Sequence changes in a minibinder against a DUF6932 family protein

The target was a DUF6932 family protein from Mycobacteriales: MTLPAWDTTGLLPVGRHSTTLDGLYDRFVQDAPHREHRERLFSAFLLHSKLIASYLPNGGTLWIDGGFTMRKDAPPHDVDVAVLPNDWADVDDWTDQQYIDILGLITLQNVIIEHPWPAMVERVQPVGALLDAFLVPADDEDEWHETWSTVKVDGIVIDGQIKGYAEVTL

The starting design was a 70-residue minibinder: MSERERLIQVLEYLISEVKSQKKATNQAKLYFHIHARASRVYVAEFPDDKEIQRLAKELYELVDEFEARP

The two are predicted to dock like this:
């Protein structure tokens, strides 16, 4: 499966575009500017996806968005990933230790780090800050589809413009 | 700060945050569910600590009530 070409503004065409890991690599790494940097992002994404998959015995879907999915001059900072479990019973059945461990795989807010020195960190992202990862509640898929379709410039939503994003199955 | 004092701070923080929620969105329910479940590992290290057990009970009851909101 290959992804469609970027439009003239560097965005995926409107829609949720199902692809494979090879399709993601070919479009967003091999054919993209800043290839060496994007290679590191993709490696982090692969590791993260394998770790997430180990928590979802009934599988799941990843929706991939953000600057990584765009053709632009500035290098993307991270890969934006929304995780959609196929069956939320998997999450319900996690052990307490798995609930601890999942905190290392999702983006956290307002984290207090006490060692070696006390500090509050407003945001902690998994895999050395190369991923921005979210777990999507069962009833929120339409909201996340809308959010991932939204065009933002400098953090500001651009009314009347929508774009695509990518999807892979775990 | 000791592990005990740190856990008390975390439990008090989560209690305060769940009480402050104006709307029980599905994202908020998931957030508190995950953190409450994760906290159980640390609470289990202090089974005879009256203050920690009291705070844990309060937190888990608040999270259960929060998750039950429409």

All structures and outcomes were computed rather than measured, with each substitution judged by how a structure prediction model rated the interface.

Variant 1. R40A, in the binder's second helix, lowered predicted affinity sharply. Arg40 had rested against the target's Asp96 and formed a salt bridge with it. Alanine has neither the charge nor the reach to do this, which may explain why the variant could not be placed reliably on the target. The starting design was kept.

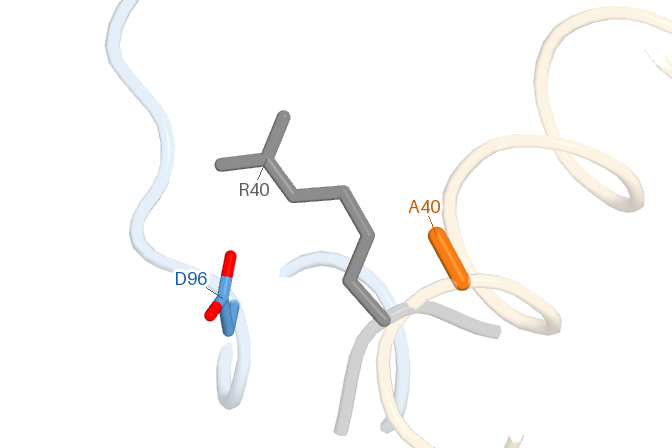
R40A beside target Asp96, with the old side chain in gray, the new one in orange and the target's residues in blue. These views use one predicted model apiece and draw its polar contacts as dashes; only those that persist from model to model count as bonds in the text.

Variant 2. With N26S, also in helix 2, predicted affinity increased. Asn26 had touched the target's Pro137 and hydrogen-bonded to its Asp140, and the smaller serine kept only the hydrogen bond. The binder also shifted: its Arg6 met target Trp117 and Pro118, its Ile34 reached target Leu103, and its Leu30 left target Pro137. The benefit may have come from this new seating as much as from the serine itself. N26S was carried forward.

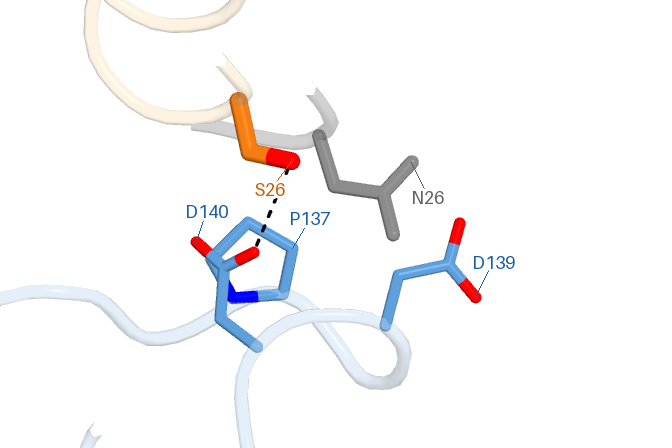
N26S with target Pro137, Asp139 and Asp140.

Variant 3. The combination of R6Y, L14F and E17K in helix 1 with A28M in helix 2 scored below the best design so far. Tyr6 lay against target Glu114, whereas Arg6 had lain against Trp117 and Pro118. Lys17 only grazed target Asn110, and positions 14 and 28 made no lasting contact before or after. As the binder moved, its Gln27 gained target Trp144 and its Ile34 lost target Leu103. The lost packing may have mattered, but no single substitution could be blamed.

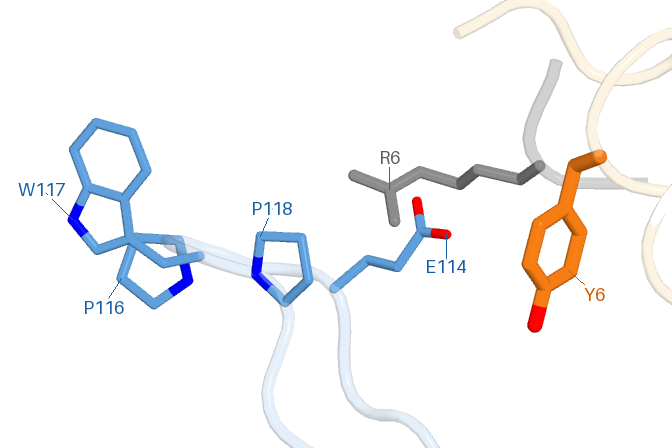
R6Y with target Glu114, Pro116, Trp117 and Pro118.

Variant 4. R6Q alone was expected to reduce affinity. The shorter, neutral glutamine gave up the contacts with target Trp117 and Pro118 and found no steady partner in their place. Arginine's long chain and flat, charged tip suit ring-shaped neighbors, so that packing probably contributed at this stage. Arg6 stayed.

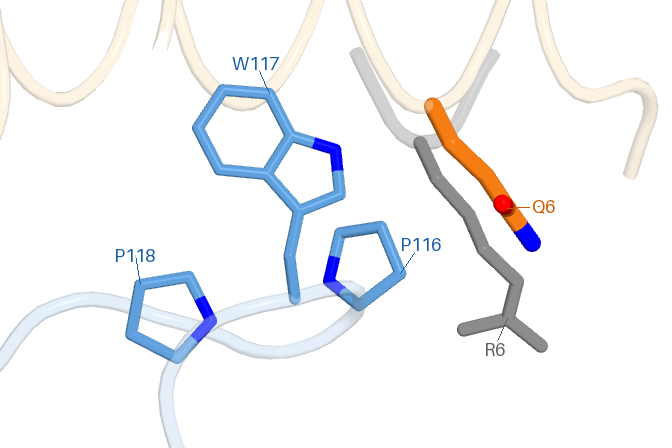
R6Q with target Pro116, Trp117 and Pro118.

Variant 5. Predicted affinity was far lower after A38Y, in helix 2. Ala38 had tucked its methyl group against Tyr99 and Ile100 on a target helix. The variant had no dependable bound arrangement to inspect, but a likely explanation was that a tyrosine ring could not fit where the two helices came so close.

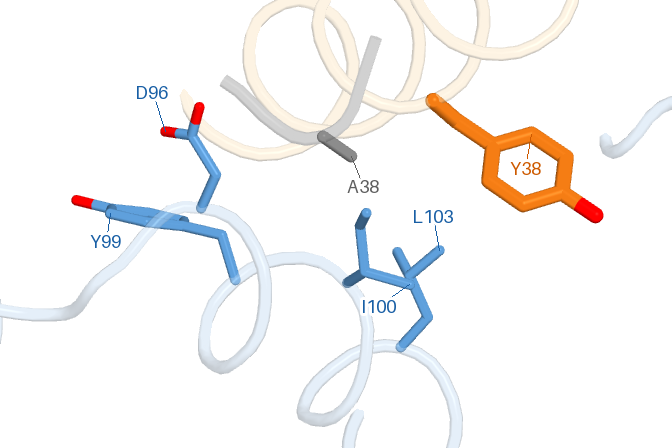
A38Y with target Asp96, Tyr99, Ile100 and Leu103.

Variant 6. R6E, Q27T, Y31N and H33K were made together, and predicted affinity decreased. Glu6 sat near the like charge of target Glu114, Asn31 lost the tyrosine's contact with target Leu108, and Lys33 traded the histidine's hydrogen bond and packing with target Tyr99 for a salt bridge to target Asp92. In the shifted complex, Thr27 hydrogen-bonded to target Asp140, binder Tyr13 did so to the backbone of target Asn110, and binder Ser26 touched target Pro137. These gains apparently did not offset the repulsion and lost aromatic packing, and the set was dropped.

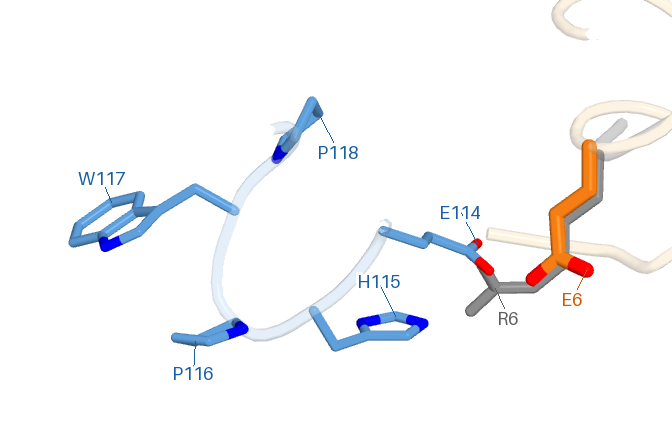
R6E with the target stretch from Glu114 to Pro118.

Variant 7. I34F, in helix 2, was expected to enhance affinity. Ile34 had contacted the target's Tyr99, Ile102 and Leu103. Phenylalanine kept these and also reached its Val91, Trp94 and Leu135, suggesting that isoleucine had left part of a hydrophobic pocket unfilled. Binder Arg6 lost its contact with target Trp117, but the variant, carrying N26S and I34F, became the best design so far.

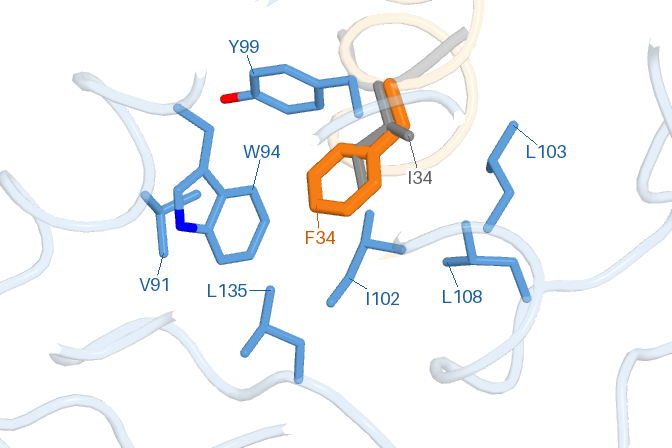
I34F among target Val91, Trp94, Tyr99, Ile102, Leu103 and Leu135.

Variant 8. A38M scored far below the new best design and gave no trustworthy model of the complex. Methionine is flexible and hydrophobic, chemically a fair match for target Tyr99 and Ile100, which Ala38 had touched. That it fared as poorly as tyrosine pointed to a lack of room, just one helical turn from the position that had accepted phenylalanine.

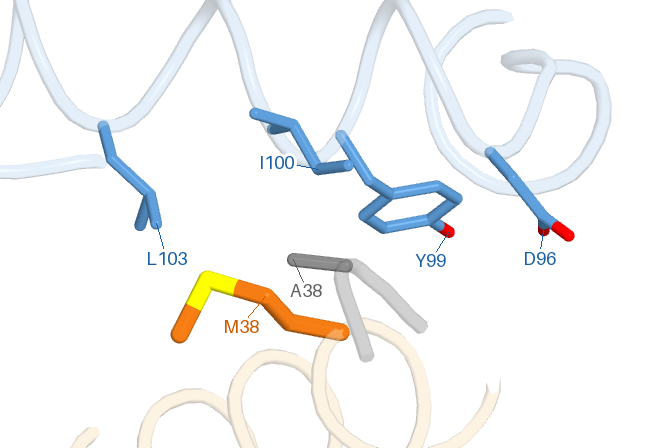
A38M with target Asp96, Tyr99, Ile100 and Leu103.

Variant 9. The charge reversal R40E caused a large decrease in predicted affinity. It put a carboxylate where Arg40 had paired with target Asp96, presumably turning attraction into repulsion. As with alanine at this position, the binder's placement became uncertain.

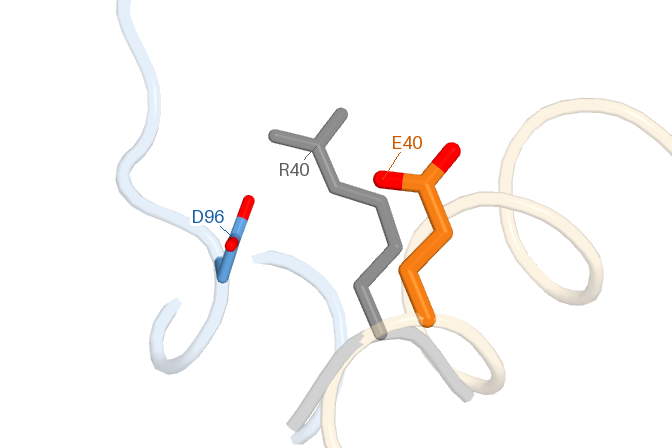
R40E beside target Asp96.

Variant 10. V10T and L14N in helix 1 were joined with R40E and Y42R in helix 2, and predicted affinity was much lower. No reliable complex emerged. Binder Val10 and Leu14 had made no steady target contact, while Tyr42 had leaned on target Ile100. Because R40E alone had been so costly, replacing the salt bridge to target Asp96 with like charges could account for the result, which said little about the other three substitutions.

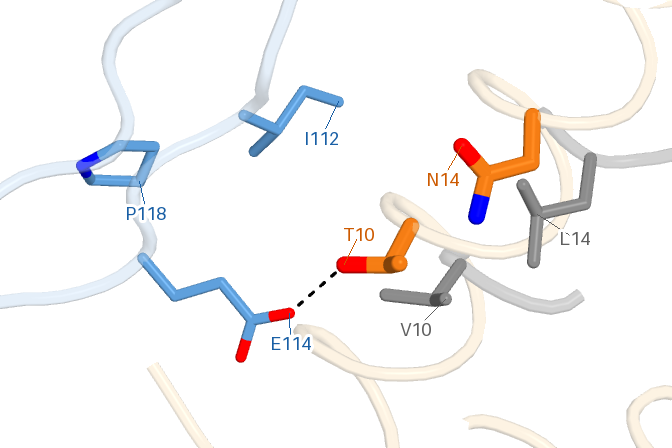
V10T and L14N with target Ile112, Glu114 and Pro118.

Variant 11. R40K scored below the best design so far, though less severely than the alanine and glutamate substitutions had. Lys40 still lay against target Asp96 but no longer formed the salt bridge. Positive charge alone therefore seemed insufficient: arginine reaches farther, and its guanidinium group can offer a carboxylate paired hydrogen bonds. Arg40 was retained.

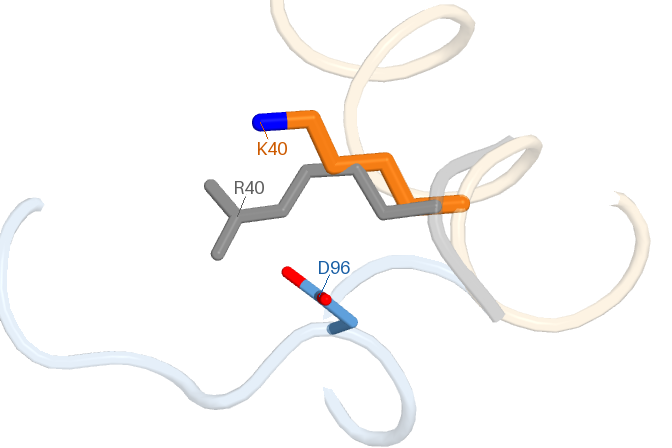
R40K beside target Asp96.

Variant 12. V41W, in helix 2, was expected to reduce affinity greatly. Val41 had fitted against target Asp96 and Ile100, and with tryptophan there the binder found no convincing seat. The large indole probably crowded the target helix, perhaps also disturbing the neighboring salt bridges to Asp96.

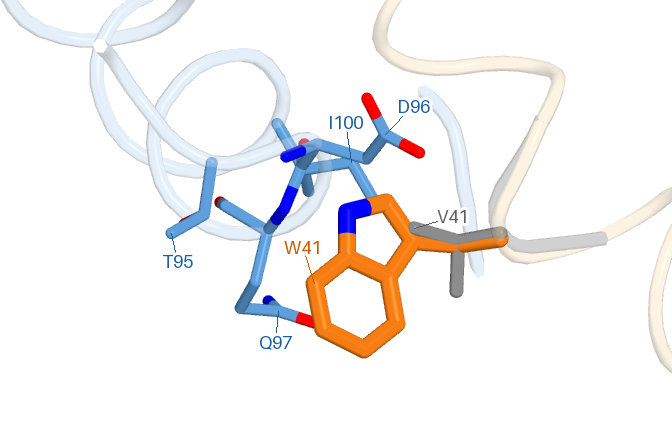
V41W, laid onto the earlier design's pose, with target Thr95, Asp96, Gln97 and Ile100.

Variant 13. Predicted affinity decreased steeply when R6Q, Q27Y, A38M and R40H were combined. Binder Arg6 no longer had a steady target contact by this stage, but Gln27 had hydrogen-bonded to the backbone of target Leu135, Ala38 had touched target Tyr99 and Ile100, and Arg40 had paired with target Asp96. The new complex was too uncertain to read. A38M had already been damaging alone, and the short, mostly neutral histidine was unlikely to stand in for arginine, so the effect of Q27Y remained unknown.

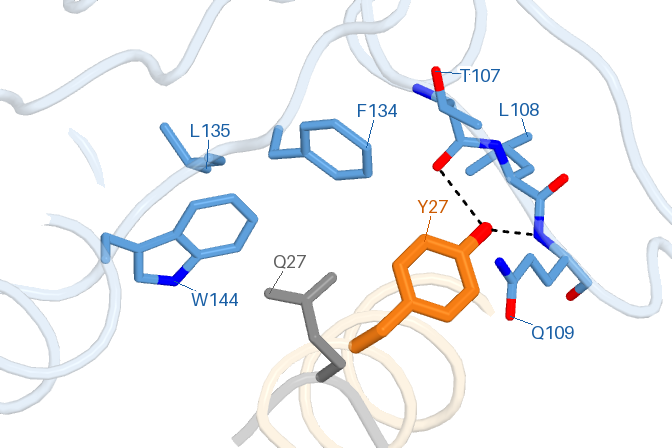
Q27Y with target Thr107, Leu108, Gln109, Phe134, Leu135 and Trp144.

Variant 14. K19R in helix 1, Q27M and F34M in helix 2, and E61R in helix 3 together scored above the best design so far. Met27 exchanged the backbone hydrogen bond with target Leu135 for packing against target Pro137, which binder Ser26 now touched too. Met34 kept the target's Tyr99, Ile102, Leu103 and Leu135, gave up Val91 and Trp94, and added Ile106. Positions 19 and 61 had no stable contact with the target before or after. The flexible methionines may have molded well to these nonpolar surfaces, but no substitution was tested alone. All four were carried forward.

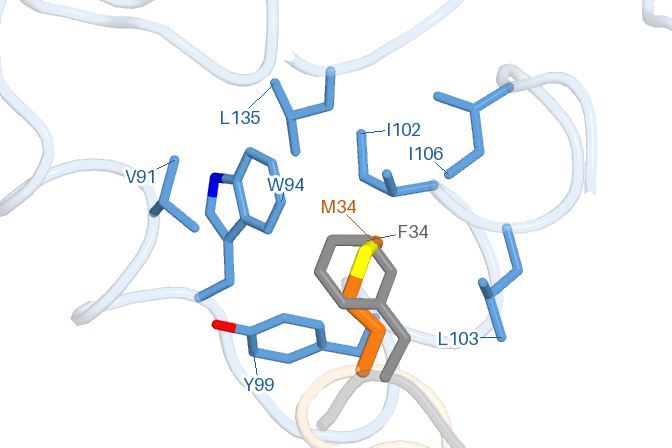
F34M among target Val91, Trp94, Tyr99, Ile102, Leu103, Ile106 and Leu135.

Variant 15. With A38N, predicted affinity was far lower. Ala38 had been resting against target Ile100, and the variant could not be positioned with confidence. Asparagine is only modestly larger than alanine, and burying its polar amide may have added a penalty. Since aromatic, flexible and polar replacements had all fared badly here, size was the simplest shared explanation.

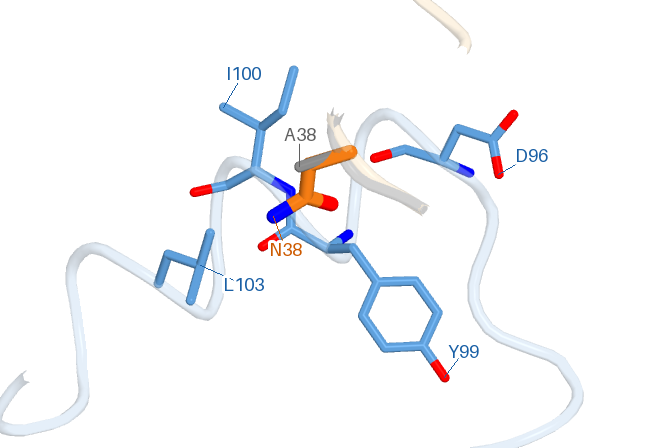
A38N, laid onto the earlier design's pose, with target Asp96, Tyr99, Ile100 and Leu103.

Variant 16. M27E, Y31F, H33A and A38M, all in helix 2, were together expected to reduce affinity substantially. Met27 had contacted target Pro137, Tyr31 target Val111, and Ala38 target Ile100, while His33 had packed against and hydrogen-bonded to target Tyr99. No credible bound structure remained. A38M was probably enough to explain this, although removing the histidine ring and placing a charge by the proline could have contributed.

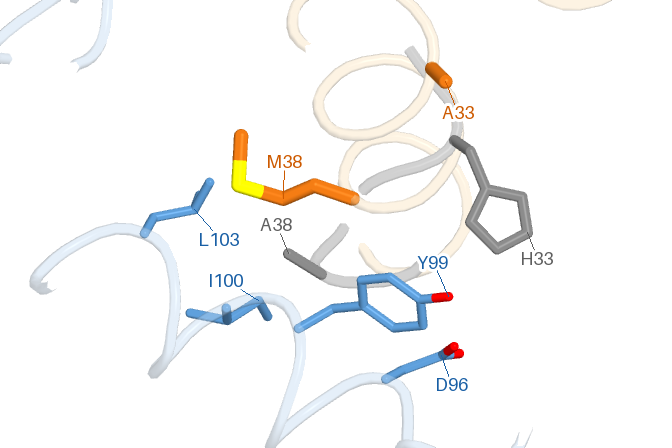
A38M and H33A with target Asp96, Tyr99, Ile100 and Leu103.

The best design overall was variant 14, whose predicted affinity was far higher than that of the start and whose interface was modelled with confidence. It carried K19R, N26S, Q27M, I34M (by way of phenylalanine) and E61R.

Its sequence was: MSERERLIQVLEYLISEVRSQKKATSMAKLYFHMHARASRVYVAEFPDDKEIQRLAKELYRLVDEFEARP

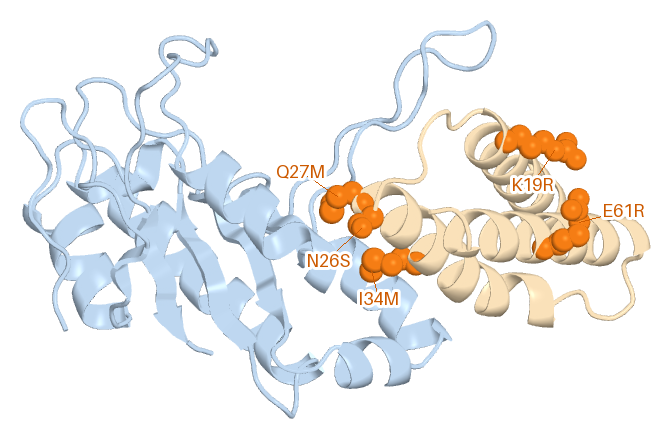
The whole final complex, with the target in pale blue, the binder in pale orange and the side chains that differ from the start as orange spheres.

Against this target, the predictions favored an interface carried by binder helix 2, pairing a charged anchor with hydrophobic packing. Arg37 and Arg40 both formed salt bridges with target Asp96, and arginine was preferred at position 40 even over lysine. Beside them, the close approach to target Ile100 favored small nonpolar side chains, alanine at 38 and valine at 41. Position 34 had room for a hydrophobic residue with more reach than isoleucine, in the pocket lined by target Tyr99, Ile102, Leu103 and Leu135: phenylalanine helped alone, and methionine as part of a set. Near target Pro137, serine was favored at 26, with less direct support for methionine at 27. Binder Leu30, Tyr31, His33 and Tyr42 added further packing, though none was varied alone. The predictions argued most strongly against removing or reversing the charge at position 40, enlarging Ala38, or putting a bulky ring at position 41.